The target was a bacterial lipocalin-like domain-containing protein.

Target sequence: MKKLSALILALSAAMLVSCGGKGDNPTPANDDAASWKLGDYSYVKGGSSQSSQTNDGKTITAIVVSTTGDGGNYGAFSGSAVTITFYSNLGEGTYTLGTTETMVSNPASKIMNIDCTIGTAVNTGAVLYDSPSGGTAEVTKDSNGKFHVSVTTPVTLTKKISTGGGIPAAKDSYQFTLKNAN

Starting minibinder: EEEERRRRRRRRREELEEELEELFRELQDYAAFGPSSDDGGGPEEIIKKIFQVIFDIIELYEQEKEQ

A model of the two together, with the target as the first chain:
């Protein structure tokens, strides 16, 4: 029927357009693709994972978005990913950003944890920035039941974990925004 | 006796929180490379462990509230 044919065509066209992107219309931050900014560094989603688990009436959803790398003029900052954790049984709406400890100790509250990691696919150093208390994220749910997360008003993320000696030029904190993580 | 039991619960909760931080570090390693592997597994196994640890910590908080 027309619905099924349109769905198959849309998926095919999306893949072909992505593969055949003619270069005169590159794919920075369009509405379909997740994107995020950490300080002066801007990233576009290359891959994502969204999964959930329910226990005793509480459902936790984790969203991980990562960049495929930008062809990388950012050097040691070329790779990045965002990890989002929240109680999705609480539904859509405005969530307050908090640490993992705050989220876990308050499972009846709309509290979300966000981490943003930077590093390179081939280097030995990475740095993870974590959401402190404060700031907000917006959660929506699409017609397929998938959650979408955005942080439109910039929030400060603070360095929490360094791997492999970290990245020498990395600052202790950065301003963060996020568009359409799914 | 009850004080000792509260101290054990607090220590266990702290241990689980340390485990949770380590799991997020492991997830960081996956995230820094992105979906670079062709096995398609991604970070799913790490995320399942993260879920389990979070639920275990919540259960400890619920046990404390039963007092």
């Amino acid at each position: 029927m027309k619905k099924l044919s349109a769905l198959i065509l849309a998926l095919s066209a999306a893949m072909l357009v992505s593969c055949g992107g003619k270069g005169d219309n590159p794919t920075p931050a369009n509405d379909d693709a997740a994107s995020w900014k950490l300080g002066d560094y801007s990233y576009v989603k290359g891959g994502s994972s969204q999964s959930s688990q329910t226990n005793d009436g509480k459902t936790i959803t984790a969203i991980v978005v990562s960049t495929t790398g930008d062809g990388g003029n950012y050097g040691a900052f070329s790779g990045s990913a965002v990890t989002i954790t929240f109680y999705s049984n609480l539904g859509e709406g405005t969530y307050t950003l908090g640490t993992t400890e705050t989220m876990v100790s308050n499972p009846a509250s709309k509290i979300m944890n966000i981490d943003c990691t930077i590093g390179t696919a081939v280097n030995t150093g990475a740095v993870l920035y974590d959401s402190p208390s404060g700031g907000t994220a917006e959660v929506t749910k699409d017609s397929n039941g998938k959650f979408h997360v955005s942080v439109t008003t910039p929030v400060t993320l603070t360095k929490k974990i360094s791997t492999g000696g970290g990245i020498p030029a990395a600052k202790d904190s950065y301003q963060f925004t996020l568009k359409n993580a799914n | 006796e009850e004080e000792e039991r509260r101290r054990r619960r607090r220590r266990r909760r702290e241990e689980l929180e340390e485990e949770l931080e380590e799991l997020f570090r492991e997830l960081q390693d996956y995230a820094a490379f992105g979906p670079s592997s062709d096995d398609g597994g991604g970070p799913e196994e790490i995320i399942k462990k993260i879920f389990q640890v979070i639920f275990d910590i919540i259960e400890l908080y619920e046990q404390e509230k039963e007092q």

All structures and binding outcomes here were predicted by computer and judged by a model's score for the interface, not measured.

The first candidate carried Gln28→Trp, in the binder's first helix, where the glutamine had rested against the target's Thr117 and Leu128. The calculation disfavored it, and the starting design remained the parent. No reliable pose emerged, so there were no new contacts to read. The large indole ring may simply have needed more room than this patch of strands offered.

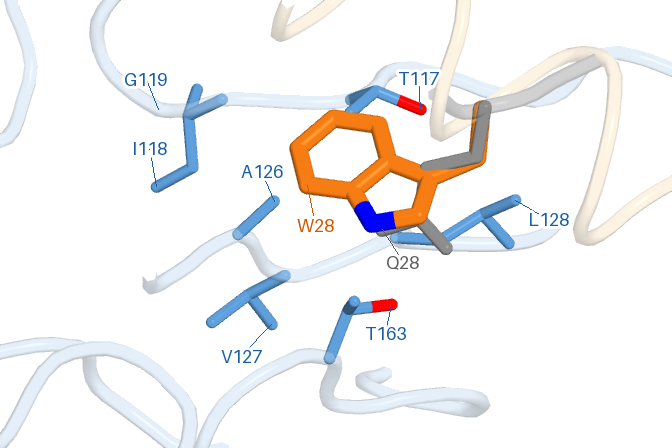
Gln28→Trp overlaid on the parent's pose near the target's Thr117 and Leu128, with the old side chain in gray, the new one in orange and target residues in blue. The close-ups each come from a single predicted structure, whose polar contacts are dashed; the description keeps to bonds found in a majority of the models.

Next came Phe51→His, in the second helix. The phenylalanine had lain across the target's Ser51, Ser52, Gln53, Ile60 and Ala62. This substitution was predicted to be harmful and was dropped. The model could not place the binder with confidence, perhaps because a smaller, more polar ring gave up hydrophobic contact that the design depended on.

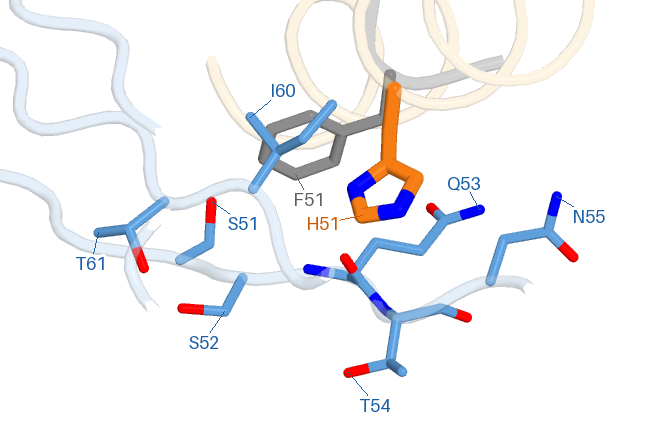
Phe51→His overlaid on the parent's pose, beside the target's Ser51, Ser52, Gln53 and Ile60.

Gln28→His returned to the binder position that faced the target's Thr117 and Leu128. The modelled interface improved, and this candidate became the parent. Histidine kept both contacts and added a hydrogen bond to Thr117. A compact ring that could both pack and pair with a threonine probably suited this partly polar site better than flexible glutamine or bulky tryptophan.

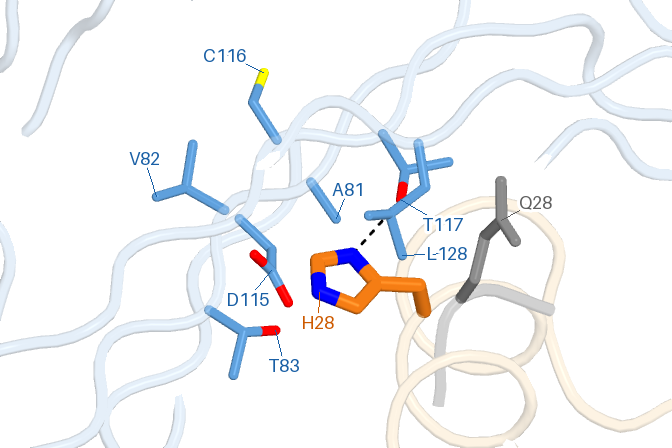
Gln28→His among the target's Thr83, Asp115, Thr117 and Leu128.

Phe51→His was then tried on the new parent, again replacing the ring that had covered target residues 51 to 53, Ile60 and Ala62. It was far inferior by the score and was discarded. Once more there was no trustworthy pose. Evidently the binder's His28 was not enough to make this exchange tolerable.

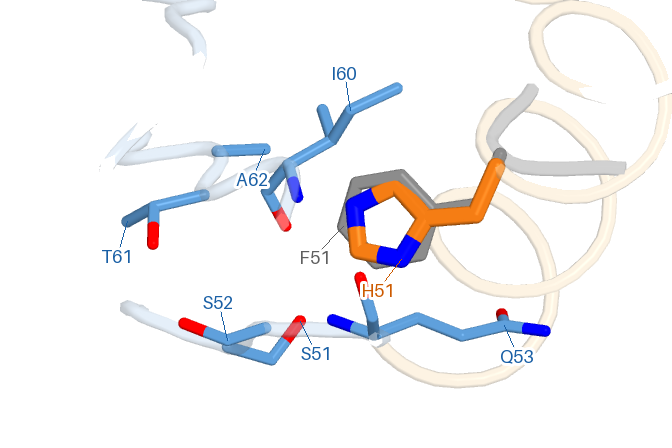
Phe51→His near the target's Ser51, Gln53, Ile60 and Ala62.

The following candidate combined Ala32→Ile/Phe51→His/Ile57→Leu. The binder's Ala32 had only grazed the target's Ala81 and Thr117, Phe51 had held the strand patch around the target's Ile60, and Ile57 had touched the target's helical Val104. The calculation favored the combination, and all three substitutions passed into the parent.

Ile32 now reached the target's Gly79, Ser80, Thr117, Gly119 and Thr120. His51 retained target residues Ser52, Gln53 and Ile60, and Leu57 still met Val104. Elsewhere, the binder's His28 gained the target's Ala81 and Val82 and its Asp29 gained Thr163, while its Phe33 left Ala121. Glycines leave a strand's surface exposed for a larger side chain to cover, so Ile32 plausibly offset a cost from His51, which had twice been disfavored alone. Because the three changed together, none could be credited individually.

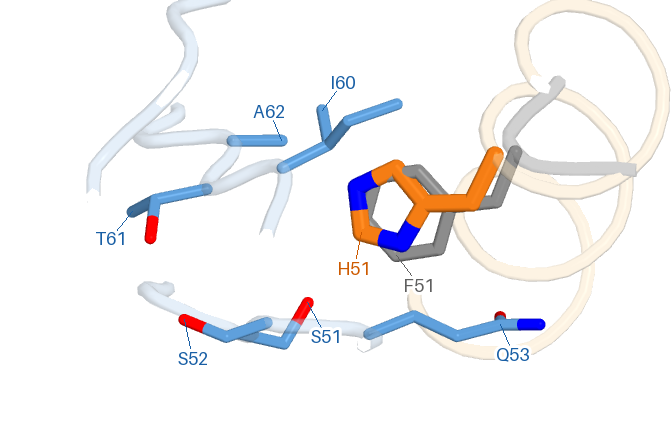
Phe51→His, one of this candidate's three substitutions, beside the target's Ser52, Gln53 and Ile60.

Pro35→Gly altered the loop between the binder's helices, where the proline had made no lasting contact with the target. The modelled interface deteriorated, so proline stayed. Glycine made no steady contact either. The binder's Phe33 regained the target's Ala121, but its Asp29 lost both packing and a hydrogen bond with the target's Thr163. A more flexible loop may have held the end of the first helix less firmly.

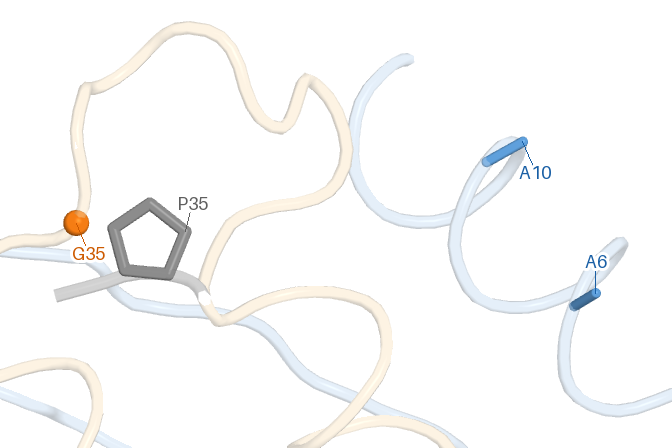
Pro35→Gly, with the target's Ala6 and Ala10.

Ile32→Asn put an amide in place of the binder side chain that had spanned the target's Gly79, Ser80, Thr117, Gly119 and Thr120. It was predicted to be very harmful and was not kept. Asparagine formed a hydrogen bond to the backbone of the target's Ser80, but the broad packing disappeared, the pose shifted, and the binder's Asp29 parted from Thr163. One polar bond was apparently a poor exchange for nonpolar coverage of this surface.

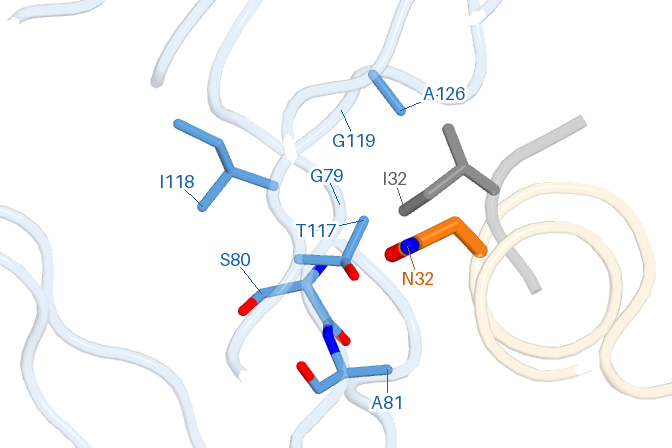
Ile32→Asn near the target's Gly79, Ser80, Thr117 and Gly119.

In the second helix, Ile54→Leu changed a residue that had touched the target's Ile60 and Val104. This candidate was superior by the score and took over as parent. Leucine itself packed only against Ile60, but its neighbors adjusted. The binder's His51 gave up the target's Ser52 and formed a hydrogen bond to the backbone of Ile60, Ile47 reached the target's Val64, and Phe33 again met the target's Ala121. Moving the side chain's branch away from the backbone may have let the helix settle more comfortably, and leucine also generally suits helices better.

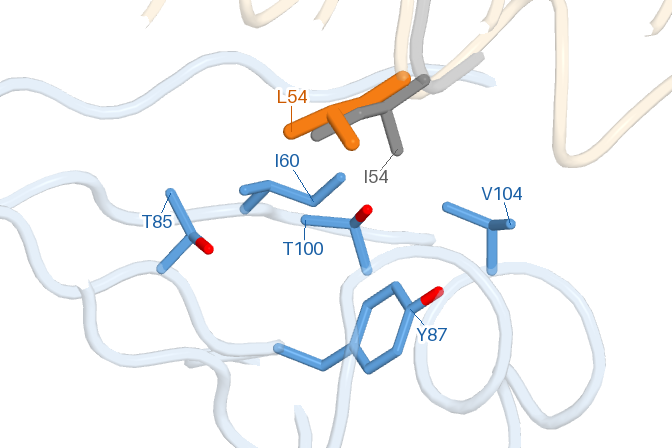
Ile54→Leu among the target's Ile60, Tyr87 and Val104.

Ser36→Pro changed another binder loop residue with no persistent target contact. It was predicted to be harmless but brought no clear gain, and the parent was retained. The proline also stayed clear of the target, which probably explained why it mattered so little.

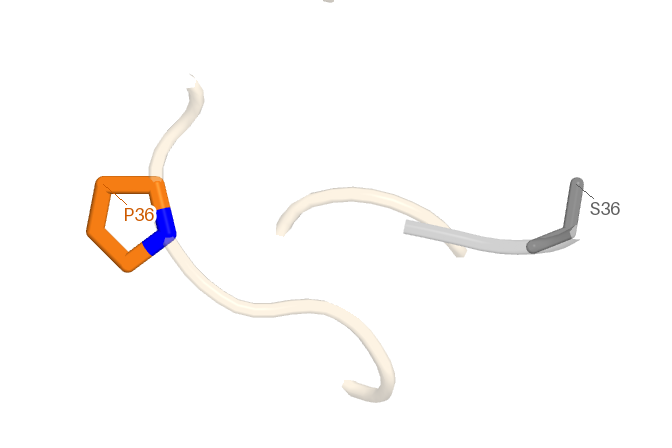
Ser36→Pro with the parent overlaid on the candidate's pose, and no target residue near enough to draw.

Pro35→Phe/His51→Val/Phe55→Ser came as a set. The binder's Pro35 had stood apart from the target, His51 had packed against the target's Gln53 and Ile60 and bonded to the latter's backbone, and Phe55 had covered the target's Gln53, Thr54, Asn55, Lys58 and Ile60. The calculation strongly disfavored the set, and it went no further. The binder had no dependable placement. Removing two rings from the same helix face probably stripped away much of its packing, although the loop substitution could also have contributed.

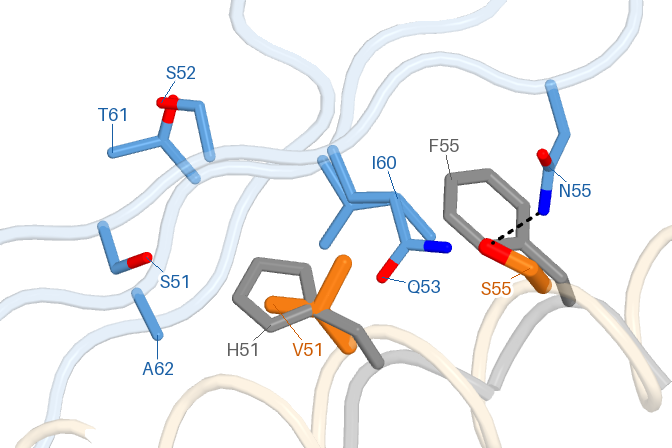
His51→Val and Phe55→Ser near the target's Gln53, Asn55 and Ile60.

Another candidate carried Ile32→His/Glu44→Leu/Ile58→Met. The binder's Ile32 had covered the patch around the target's Gly79 and Gly119, Glu44 had lacked a steady partner, and Ile58 had nestled among the target's Lys58, Tyr87, Val104 and Pro107. The modelled interface deteriorated sharply, leaving the parent in place. With no convincing pose, the cause could not be isolated. A polar residue at binder position 32 was a reasonable suspect, given the asparagine result.

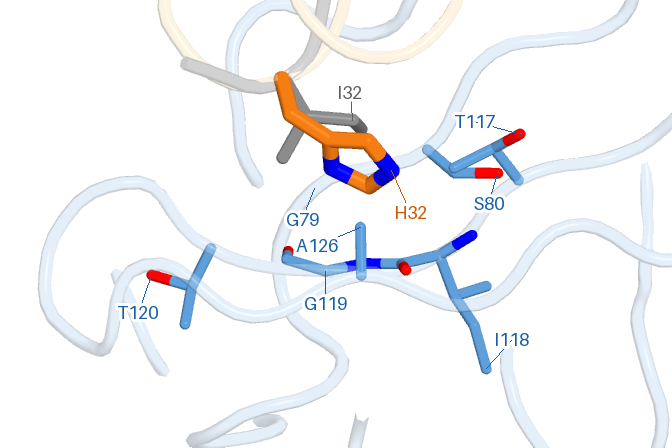
Ile32→His overlaid on the parent's pose, near the target's Gly79, Ser80, Thr117 and Gly119.

Ala31→Gly removed a first-helix methyl group that had only brushed the target's Ser66 and Ala81. The candidate was about level with the parent by the score and was not adopted. The binder's backbone at positions 31 and 32 formed hydrogen bonds with the target's Thr68, and its Arg25 and Leu27 picked up the target's Thr163 and Val64, respectively. However, its Phe24 lost the target's Thr100, His28 lost Leu128, and Asp29 lost its bond to Thr163. The gains and losses seemed to cancel.

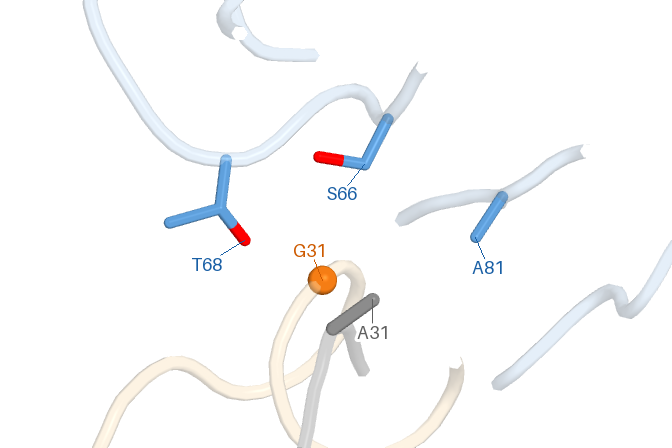
Ala31→Gly beside the target's Ser66, Thr68 and Ala81.

Ile32→Thr kept a branched side chain, though a shorter and more polar one, where isoleucine had packed on the target's Gly79, Ser80, Thr117, Gly119 and Thr120. It was inferior by the score, and isoleucine stayed. Threonine made only glancing contact with the target's Thr120, while the binder's Arg25 lost Ile161 and its Asp29 lost Thr163. Branching alone was apparently insufficient, and the site seemed to need isoleucine's reach and nonpolar surface.

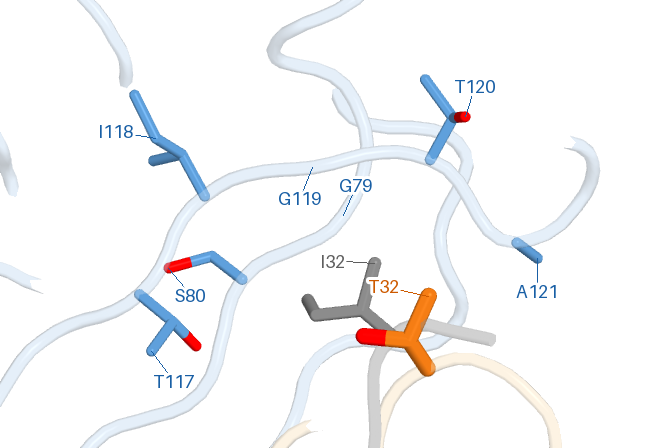
Ile32→Thr near the target's Gly79, Thr117, Gly119 and Thr120.

Ile58→Pro replaced the second-helix residue that had contacted the target's Lys58, Tyr87, Val104 and Pro107. The calculation disfavored it heavily, and it was set aside. Of those partners, proline retained only Val104. The binder's His51 and Leu27 found extra contacts, but its Phe24, Phe33 and Ile47 each lost one. Proline lacks the backbone NH needed for helical hydrogen bonding, so it probably strained the helix as well as leaving the site underfilled.

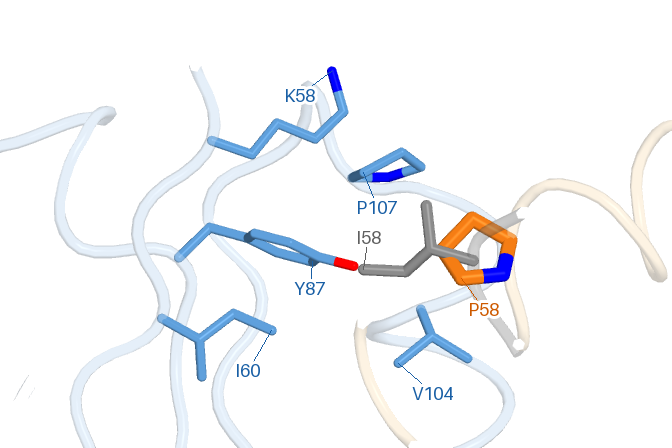
Ile58→Pro among the target's Lys58, Tyr87, Val104 and Pro107.

Ala31→Tyr placed an aromatic ring where the binder's alanine had scarcely reached the target's Ser66 and Ala81. It was predicted to be helpful, and the candidate became the parent. Tyrosine packed against the target's Val64, Ser66 and Ala81, while the binder's Ile47 withdrew from Val64. These small target side chains likely left room for a ring to lie across the strands. That would also explain why alanine and glycine, both too short to fill the space, had fared alike.

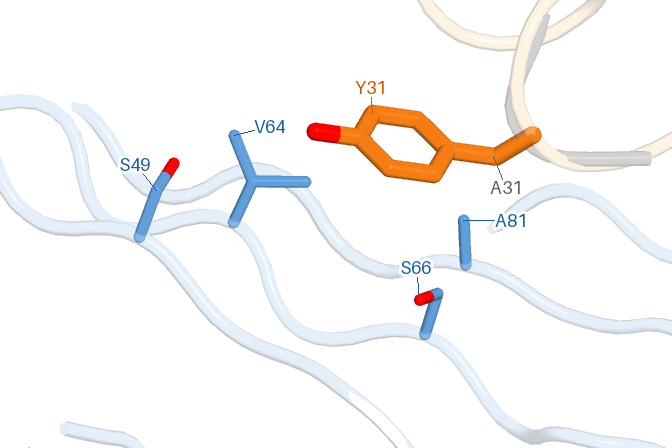
Ala31→Tyr beside the target's Ser49, Val64, Ser66 and Ala81.

That candidate was the best overall. It carried Gln28→His/Ala31→Tyr/Ala32→Ile/Phe51→His/Ile54→Leu/Ile57→Leu, had a confidently modelled interface, and was far superior to the starting design by the score.

Final minibinder: EEEERRRRRRRRREELEEELEELFRELHDYYIFGPSSDDGGGPEEIIKKIHQVLFDLIELYEQEKEQ

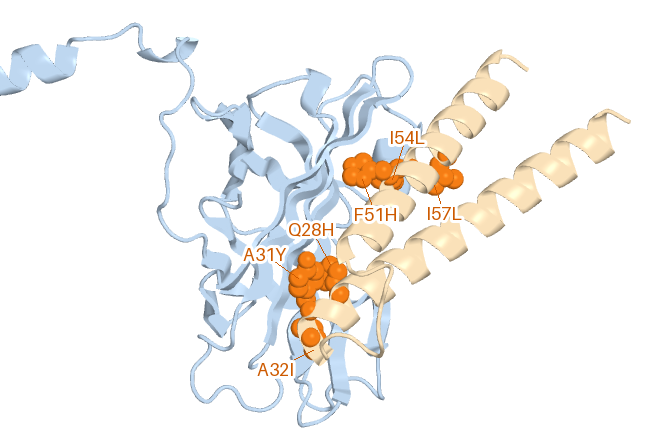
The whole final complex, with the target in pale blue, the binder in pale orange and the side chains that differ from the start as orange spheres.

For this target, the predictions favored close packing by both binder helices, supported by a few hydrogen bonds. On the first helix, position 28 preferred a compact, polar ring, with histidine ultimately bonding to the target's Thr83 and Thr117. Position 31 benefited from an aromatic ring over the target's Val64, Ser66 and Ala81, and position 32 from a nonpolar isoleucine over the glycine-rich strands. The binder's Phe24, Phe33 and Asp29 extended this contact to the target's Thr100, Ala121 and Thr163, respectively, though none was itself varied.

On the second helix, the favored arrangement had Leu54 and Phe55 against the target's Ile60, and the hydrophobic Leu57 and Ile58 against its Val104. Position 51 held a ring in every retained design, but histidine was accepted there only when it arrived with Ile32 and Leu57. The calculations argued against tryptophan at binder position 28, polar residues at 32, glycine at loop position 35, proline at helical position 58, and a combination that removed the rings at both 51 and 55.